User: What surface does this antibody Fv cover on its target, a Zn-dependent oxidoreductase from Halobacteria?

Target: MTESDSTPSIECTLSADERTERAEHIRSALGDRYEGVTERENGYTLRFDGSDETLAALATFVANERQCCSFAEYAIDVSPPYEETWLTITGPDGTKSVFEGLSDRLDETEGTD

Starting design: VH: QVQLQESGPGLVKPSETLSLTCTVSGFSVEDYALHWVRQAPGKGLEWLGVIRYRGRTTYNTPFTSRLTISVDTSKNQFSLKLSSVTAADTAVYYCARQKGRGLDHWGQGTLVTVSS VL: EIVLTQSPDFQSVTPKEKVTITCRASQSVSKSLHWYQQKPDQSPKLLIKHASELLSGIPSRFSGSGSGTDFTLTINSLEAEDAATYYCQQGYSLPFTFGQGTKLEIK

Co-folded model of the target and the binder:
């Protein structure tokens, strides 16, 4: 089935204050766990350590993120021997622009940009 | 197997530019934040800077005017240039890979001596 | 910048004794505190990440604890090969900073 109307806008629905709180939570919860990023055709795969704490934090991140960025698909990949957990974020054209700064936020430390 | 190895001249004259290359295997330089750290003889570890995804760099404050870190993805290498060196820049220079907020793999280190 | 102060600077120890090294941060680093071992003429080796998580292959006699500003590295039964200089490092904010180091020698 094809849509007959124009494609919906790809926009995050968070307020400025909510974006700031999200960014700070991401840094504090996942920055020490983040290992790197691989660019995909229509998104990103973010790699993290394989701890149970990381998996729980990623699940919370996805639960919050899908509230405001409901155009994106989120996948958490967990495979033996559980040395890494991956978060893949993909979606329609424009999704990469929304998430392109996320790896930088995870690499950066708290306080100053 | 993850490996990093520094290479470059062991002797540099004062006021010239120190230039080092880190050759990496077992991972892609595109996928990790990559650091330079140095250690003057008999002294502790001093963080110099990092290069991250899409070539973003951050340098330690004393080095912002003299330090350049760059990456060459085709060669799987990243490099350091430190201009206007003095005897105070004599040190063992290490390249290192970031995993989490720690440095999980380090090169063997290369001694650079700044001398007339 | 976040200053890390280790204690002691130097310690001469007998094999099989328990060794405790402390690292105090000038401000909270949460659990973003990592420990390294550096043997003479070698590069640093990451032992413990995130305050308490041992890396694969590191002997279980090593342990880490702490959060916020006060952190401890413990070697529960010192072995001769543990003679080295130990460094803490914070990854909470850039620039990354290291403690001044703690040198352990065997009596």
């Amino acid at each position: 089935m094809t849509e007959s109307d124009s494609t919906p806008s790809i926009e995050c629905t968070l307020s400025a204050d909510e974006r700031t709180e999200r960014a700070e939570h991401i840094r504090s919860a996942l920055g020490d766990r983040y290992e790197g990023v691989t660019e995909r055709e229509n998104g990103y795969t973010l790699r993290f350590d394989g701890s149970d704490e990381t998996l729980a934090a990623l699940a919370t991140f996805v639960a919050n993120e899908r509230q405001c960025c409901s155009f994106a698909e989120y996948a958490i990949d967990v495979s033996p021997p559980y040395e890494e957990t991956w978060l893949t974020i993909t979606g329609p054209d424009g999704t990469k622009s929304v998430f392109e700064g996320l790896s930088d936020r995870l690499d950066e430390t708290e306080g100053t940009d | 197997q993850v490996q990093l190895q520094e290479s470059g001249p062991g002797l540099v004259k004062p006021s010239e530019t120190l230039s080092l290359t880190c050759t990496v295997s077992g991972f892609s330089v595109e996928d990790y934040a990559l650091h330079w750290v140095r250690q003057a003889p008999g002294k502790g570890l001093e963080w110099l800077g990092v290069i991250r995804y899409r070539g973003r760099t951050t340098y330690n404050t004393p080095f912002t005017s003299r330090l350049t870190i760059s990456v060459d993805t085709s060669k799987n290498q990243f490099s350091l240039k430190l201009s206007s060196v003095t005897a105070a820049d004599t040190a063992v220079y290490y390249c290192a890979r970031q995993k989490g907020r720690g440095l999980d793999h380090w090169g063997q280190g290369t001694l650079v001596t700044v001398s007339s | 910048e976040i200053v890390l102060t280790q204690s002691p600077d130097f310690q001469s120890v007998t094999p099989k004794e328990k060794v405790t090294i402390t690292c105090r941060a000038s401000q909270s680093v949460s659990k973003s505190l990592h420990w390294y071992q550096q043997k003479p003429d070698q590069s640093p080796k990451l032992l413990i990440k995130h305050a308490s998580e041992l890396l694969s292959g590191i002997p279980s006699r090593f342990s880490g604890s702490g959060s916020g500003t006060d952190f401890t590295l413990t070697i529960n039964s010192l072995e001769a090969e543990d003679a080295a200089t130990y460094y803490c490092q914070q990854g909470y904010s850039l620039p990354f900073t290291f403690g001044q180091g703690t040198k352990l020698e065997i009596k």

Advisor: It covers a largely acidic patch made of two helical stretches, the neighbouring strands and a loop near the C terminus. Every structure and outcome here is a prediction, and nothing about binding comes from measurement. Numbering runs sequentially along each chain. Each variant is compared with the template, the best design so far.

User: What does G to S at light position 91 do?

Advisor: It is predicted to be tolerated, with no real change, so the starting design remains the template. Glycine and serine at this CDR-L3 site both only graze target T109, and the contact shifts elsewhere bring no net benefit.

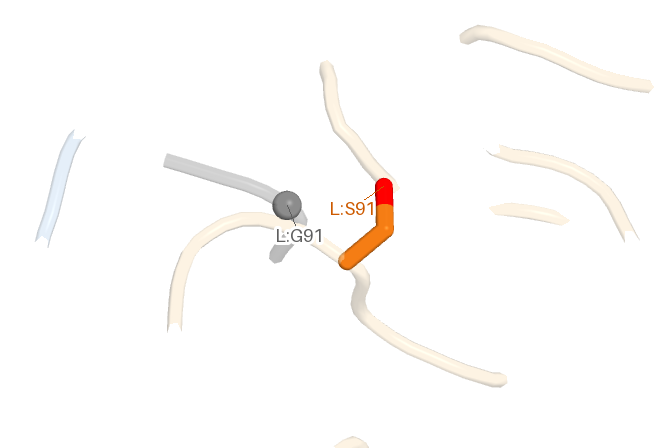
G to S at light position 91, with the old side chain gray and the new orange; target residues, blue in close-ups, are too distant to appear. Dashes in these pictures mark polar contacts in a single prediction; some don't hold up in repeat predictions, and the text doesn't count them.

User: What about K to Y at light position 31 with E to Y at light position 53?

Advisor: The pair is predicted to be severely damaging. In the template, light K31 in CDR-L1 brushes target D32, while light E53 in CDR-L2 forms a salt bridge with target R33. The variant has no reliable modelled placement, and neither tyrosine can be blamed alone.

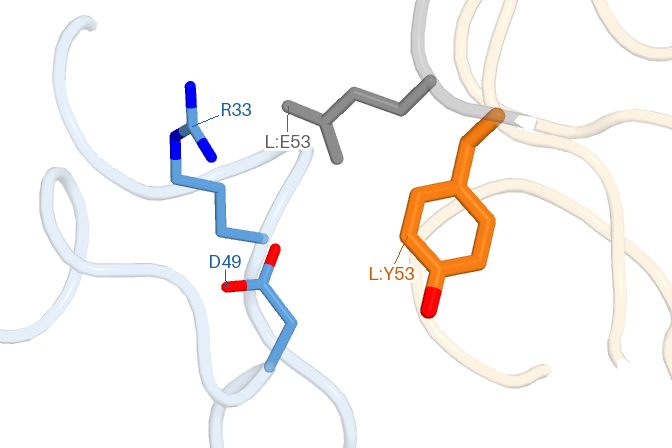
E to Y at light position 53, with target R33 and D49.

User: And R to S at heavy position 101?

Advisor: This replacement is predicted to be highly damaging. Heavy R101 in CDR-H3 hydrogen bonds to the backbone of target G31, L106 and E108 and rests against G31, D32 and T109. Serine is probably too short to span these two stretches of the target, and no convincing complex emerges.

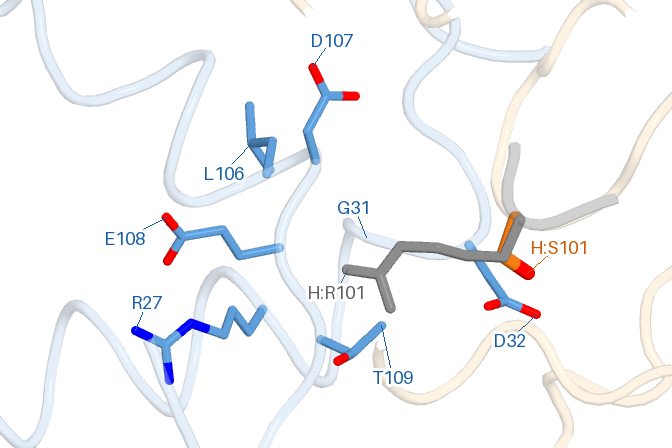
R to S at heavy position 101, overlaid on the template's pose near target G31, D32 and L106 through T109.

User: How about Y to H at heavy position 53 with L to R at light position 94?

Advisor: Together they are predicted to be advantageous, and both enter the template. In CDR-H2, histidine keeps the tyrosine's packing against target V37 but gives up target Y44 and the hydrogen bond to E39. In CDR-L3, arginine retains the leucine's backbone hydrogen bond to target T109, lies against that residue, and adds a salt bridge to target D107 and a hydrogen bond to its backbone. Positive charge plausibly suits this acidic stretch, though neither replacement is assessed separately.

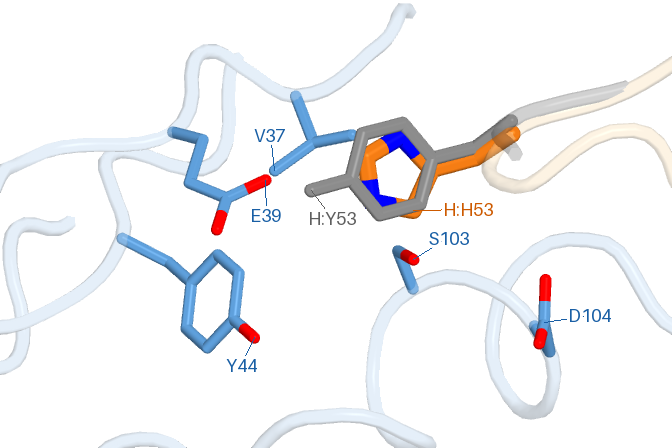
Y to H at heavy position 53, with target V37, E39, Y44, S103 and D104.

User: What follows from Y to R at heavy position 32 with R to Y at heavy position 52?

Advisor: The combination is predicted to be damaging. Heavy Y32 in CDR-H1 leans on target R47; arginine there pairs with target E84 but brings like charge close to R47. Heavy position 52 touches target D107 either way. Salt bridges from heavy K99 to target E84 and from light R94 to target D107 disappear, which may outweigh the gains.

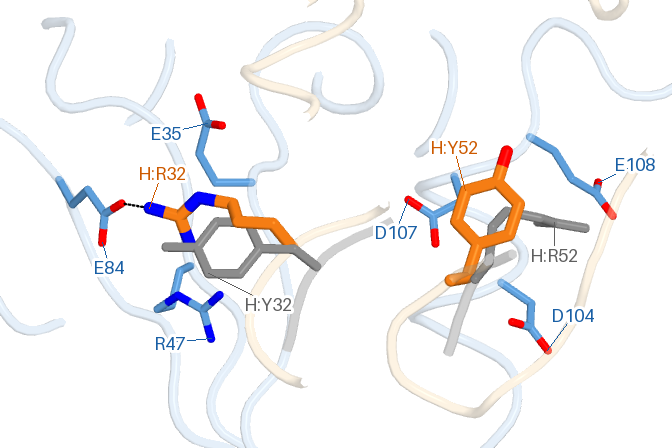
Y to R at heavy position 32 and R to Y at heavy position 52, with target residues including R47, E84 and D107.

User: What about H to K at heavy position 53 with R to K at light position 94?

Advisor: These are predicted to be very damaging. Heavy H53 covers target V37 and light R94 holds target D107 and T109, but the variant's placement is uncertain. Lysine preserves the charge at light position 94 without arginine's broad hydrogen-bonding group, yet the lysine beside hydrophobic target V37 could equally be responsible.

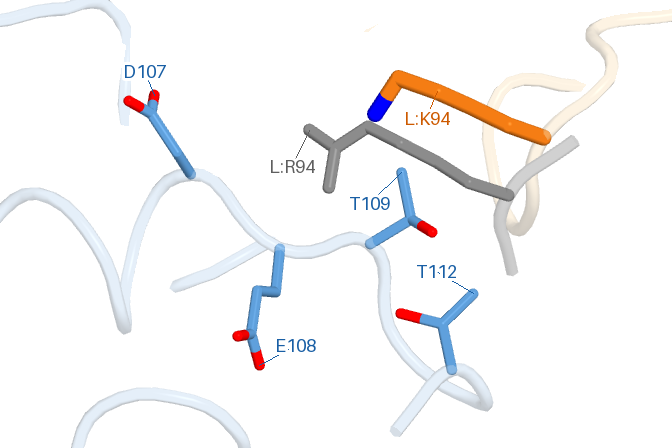
R to K at light position 94, with target D107, E108, T109 and T112.

User: And D to Q at heavy position 31?

Advisor: Glutamine is predicted to be tolerated, ranking about level, and the template keeps aspartate. Both residues hydrogen bond to target R47 through their own CDR-H1 backbone, which may explain why the side chain matters little here.

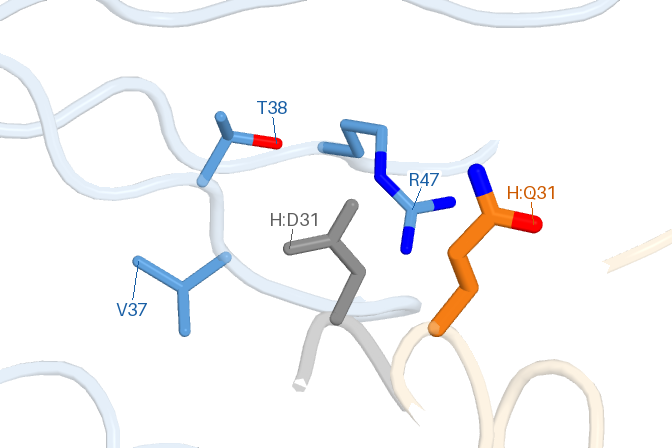
D to Q at heavy position 31, with target V37, T38 and R47.

User: How does G to L at heavy position 100 fare?

Advisor: It is predicted to be damaging. This CDR-H3 glycine only skims target D32, Y34 and E35. Leucine presses against target R33, E35 and D49, and its backbone bonds to E35, but heavy R56, heavy R101 and light H50 all lose packing. A greasy side chain among charged residues may unsettle the surrounding fit despite making more contact itself.

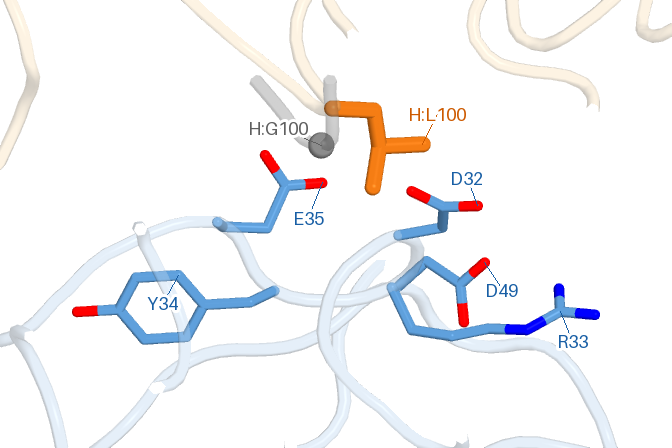
G to L at heavy position 100, with target D32 through E35 and D49.

User: What about R to V at heavy position 54?

Advisor: Valine is predicted to be damaging here. Heavy R54 in CDR-H2 lies against target E100 and forms a salt bridge with it. Valine, short and uncharged, makes no lasting target contact, so the missing charge pair is a likely cause.

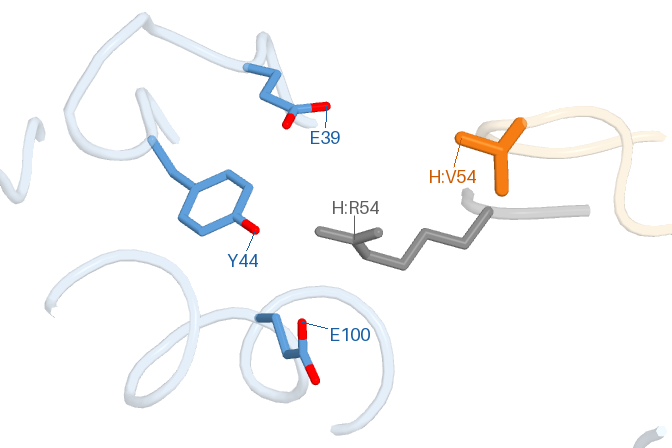
R to V at heavy position 54, with target E39, Y44 and E100.

User: And G to D at heavy position 100?

Advisor: This variant is predicted to be severely damaging. Where glycine sits lightly beside target D32 and E35, aspartate would put negative charge among acids, and no dependable pose results. Taken with the leucine variant, this suggests a site with little room, where repulsion adds a further cost.

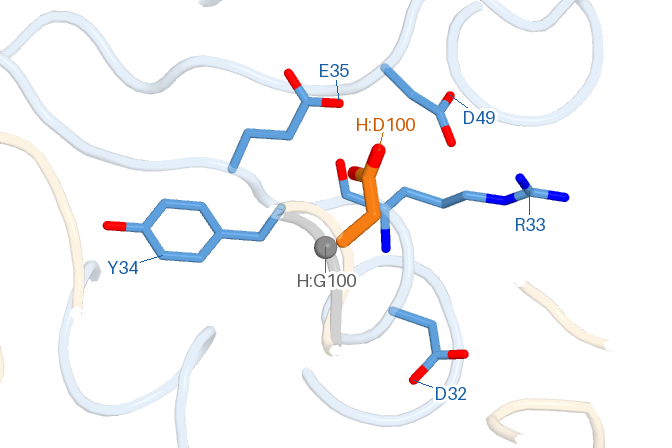
G to D at heavy position 100, overlaid on the template's pose near target D32 through E35 and D49.

User: What does E to Q at light position 53 do?

Advisor: It is predicted to be tolerated, with no net change, and is not carried forward. Glutamine gives up the salt bridge to target R33 but also removes a negative charge near target D49, which it merely brushes. The two effects may cancel.

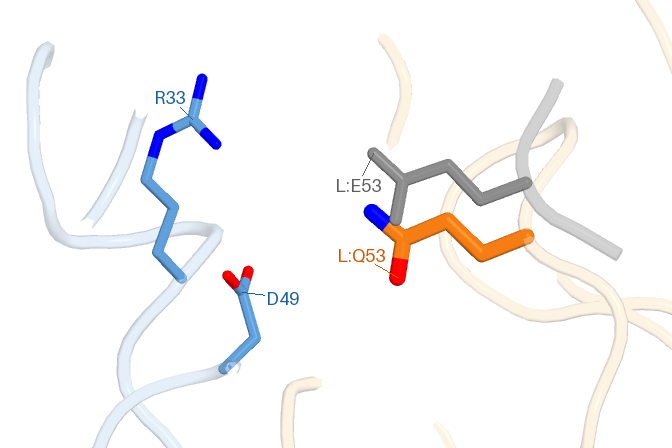
E to Q at light position 53, with target R33 and D49.

User: How about Q to V at heavy position 98 with R to Y at light position 94?

Advisor: That pairing is predicted to be highly damaging. Heavy Q98 in CDR-H3 has only glancing contact with target E35 and D107, whereas light R94 makes a salt bridge to target D107 that tyrosine cannot form. That loss is a plausible cause, but the variant cannot be placed reliably and the valine may contribute.

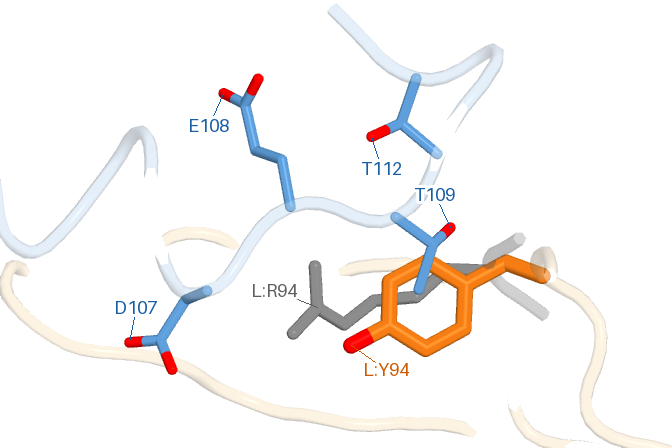
R to Y at light position 94, with target D107, E108, T109 and T112.

User: And R to K at heavy position 56?

Advisor: Lysine is predicted to be tolerated, making little difference, so arginine stays. This CDR-H2 position loses its packing against target D104 but keeps the salt bridge, suggesting that charge is its main contribution.

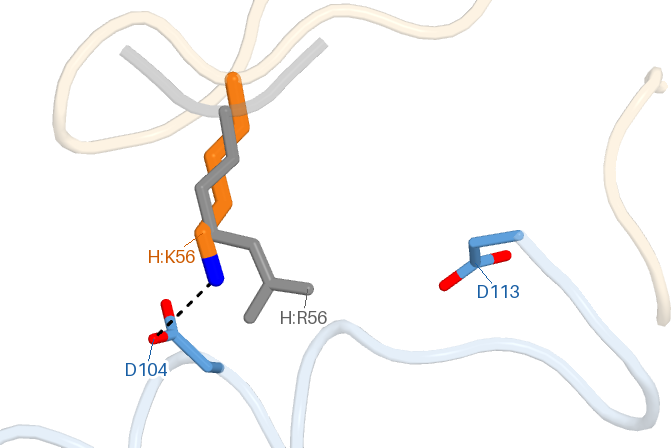
R to K at heavy position 56, with target D104 and D113.

User: What happens with R to Y at heavy position 54?

Advisor: The replacement is predicted to be damaging. Tyrosine loses the arginine's salt bridge to target E100 and scarcely reaches target D104, while heavy R56 loses its packing there. Since valine also falls short, the site seems to favor a long, positive side chain over hydrophobic bulk.

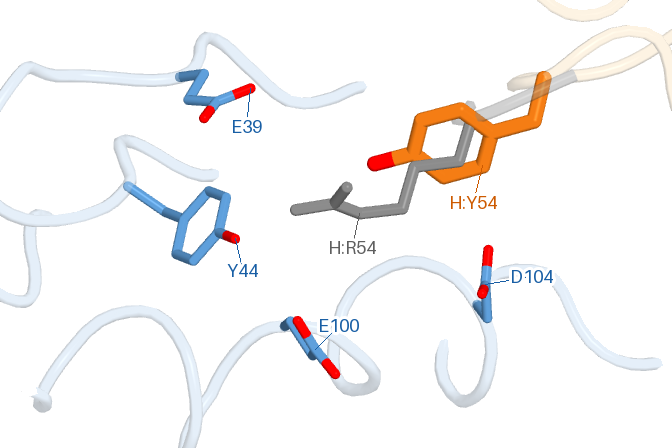
R to Y at heavy position 54, with target E39, Y44, E100 and D104.

User: What about combining R to V at heavy position 54 with R to S at heavy position 101?

Advisor: Together they are predicted to be severely damaging. They remove the side chain that pairs with target E100 and the one that pairs with target D32 while bonding to the target backbone. No trustworthy pose remains, as with the serine alone in the starting design.

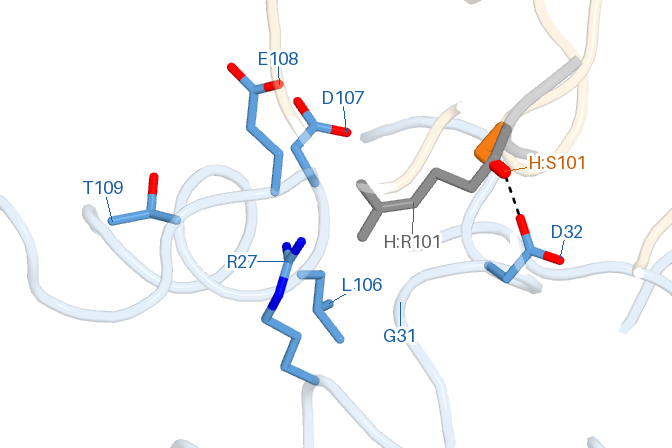
R to S at heavy position 101, with target residues including G31, D32 and L106 through T109.

User: And A to I at heavy position 33?

Advisor: Isoleucine is predicted to be advantageous and joins the template. Alanine in CDR-H1 hardly reaches target D107, whereas the larger, branched side chain settles against target Y34 and E35, probably filling spare space. Nearby, heavy D31 gains a hydrogen bond to target T38 and heavy Y32 gains one to target R47, although heavy K99 loses its salt bridge to target E84.

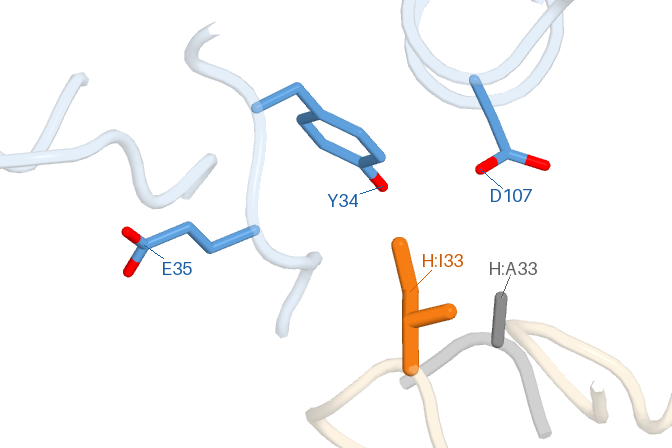
A to I at heavy position 33, with target Y34, E35 and D107.

User: What does G to A at heavy position 55 do?

Advisor: It is predicted to be advantageous and is carried forward. Neither residue has a lasting target contact, so direct contacts do not explain the result. Alanine may stiffen CDR-H2. Elsewhere, heavy D31 gains a salt bridge to target R47, and light S93 loses packing against target E110.

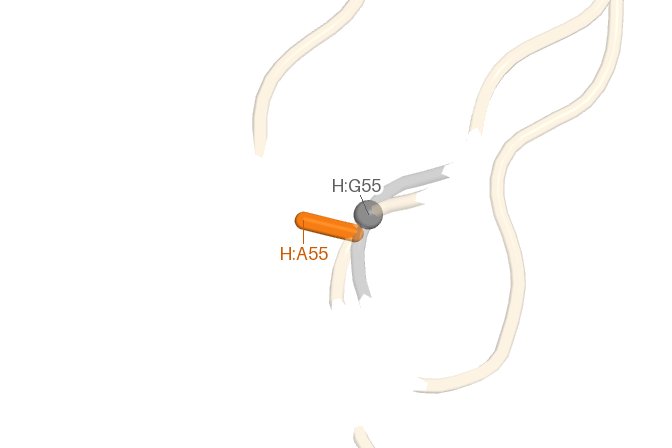
G to A at heavy position 55, with no target residue near enough to draw.

User: How about Q to N at heavy position 98?

Advisor: This variant is predicted to be advantageous and becomes the template. Glutamine now only grazes target Y34, while the shorter asparagine hydrogen bonds to target E35. That glutamate also gains packing from heavy Y32 and a backbone-to-backbone hydrogen bond with heavy I33. The smaller amide may let CDR-H1 sit closer to the target strand.

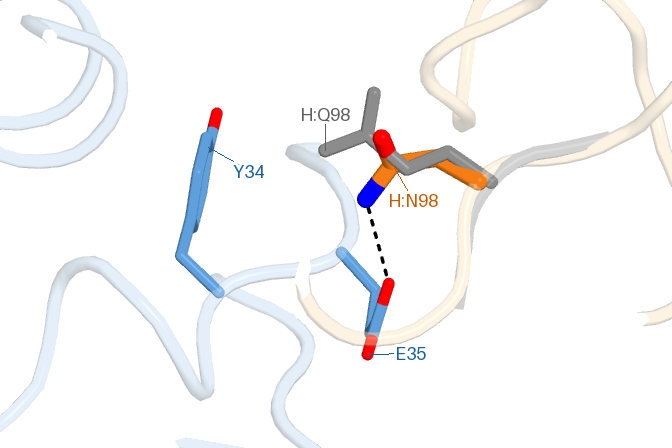
Q to N at heavy position 98, with target Y34 and E35.

User: Which design is best overall?

Advisor: It is the template carrying heavy I33, H53, A55 and N98 with light R94. It is predicted to be far better than the start, and its interface is modelled with confidence.

Final design: VH: QVQLQESGPGLVKPSETLSLTCTVSGFSVEDYILHWVRQAPGKGLEWLGVIRHRARTTYNTPFTSRLTISVDTSKNQFSLKLSSVTAADTAVYYCARNKGRGLDHWGQGTLVTVSS VL: EIVLTQSPDFQSVTPKEKVTITCRASQSVSKSLHWYQQKPDQSPKLLIKHASELLSGIPSRFSGSGSGTDFTLTINSLEAEDAATYYCQQGYSRPFTFGQGTKLEIK

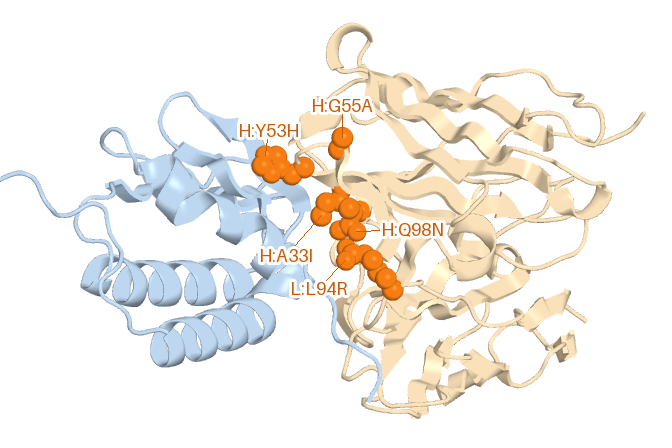
The final complex, with the target pale blue, the binder pale orange and side chains that differ from the start as orange spheres.

User: What does this target want from a binder?

Advisor: The predictions favor long, positive side chains facing its acids. Heavy R101 is central, pairing with target D32 and bonding to the backbone of G31 and L106 through E108. Light R94 and heavy R52 meet target D107, though light R94 shares its credit with heavy H53 against target V37. Either arginine or lysine serves at heavy position 56, opposite target D104. Arginine is also preferred at heavy position 54, although its contact with target E100 does not persist in the final model.

Around target Y34 and E35, the predictions favor a close fit: hydrophobic isoleucine at heavy position 33, a short amide at heavy position 98 and glycine at heavy position 100. Alanine is favored at heavy position 55 without steady target contact.

They argue against serine at heavy position 101, valine or tyrosine at heavy position 54, and bulk or especially negative charge at heavy position 100. Positive charge also seems to need the right place and shape, since the variant with lysines at heavy position 53 and light position 94 is predicted to be severely damaging even against this acidic surface.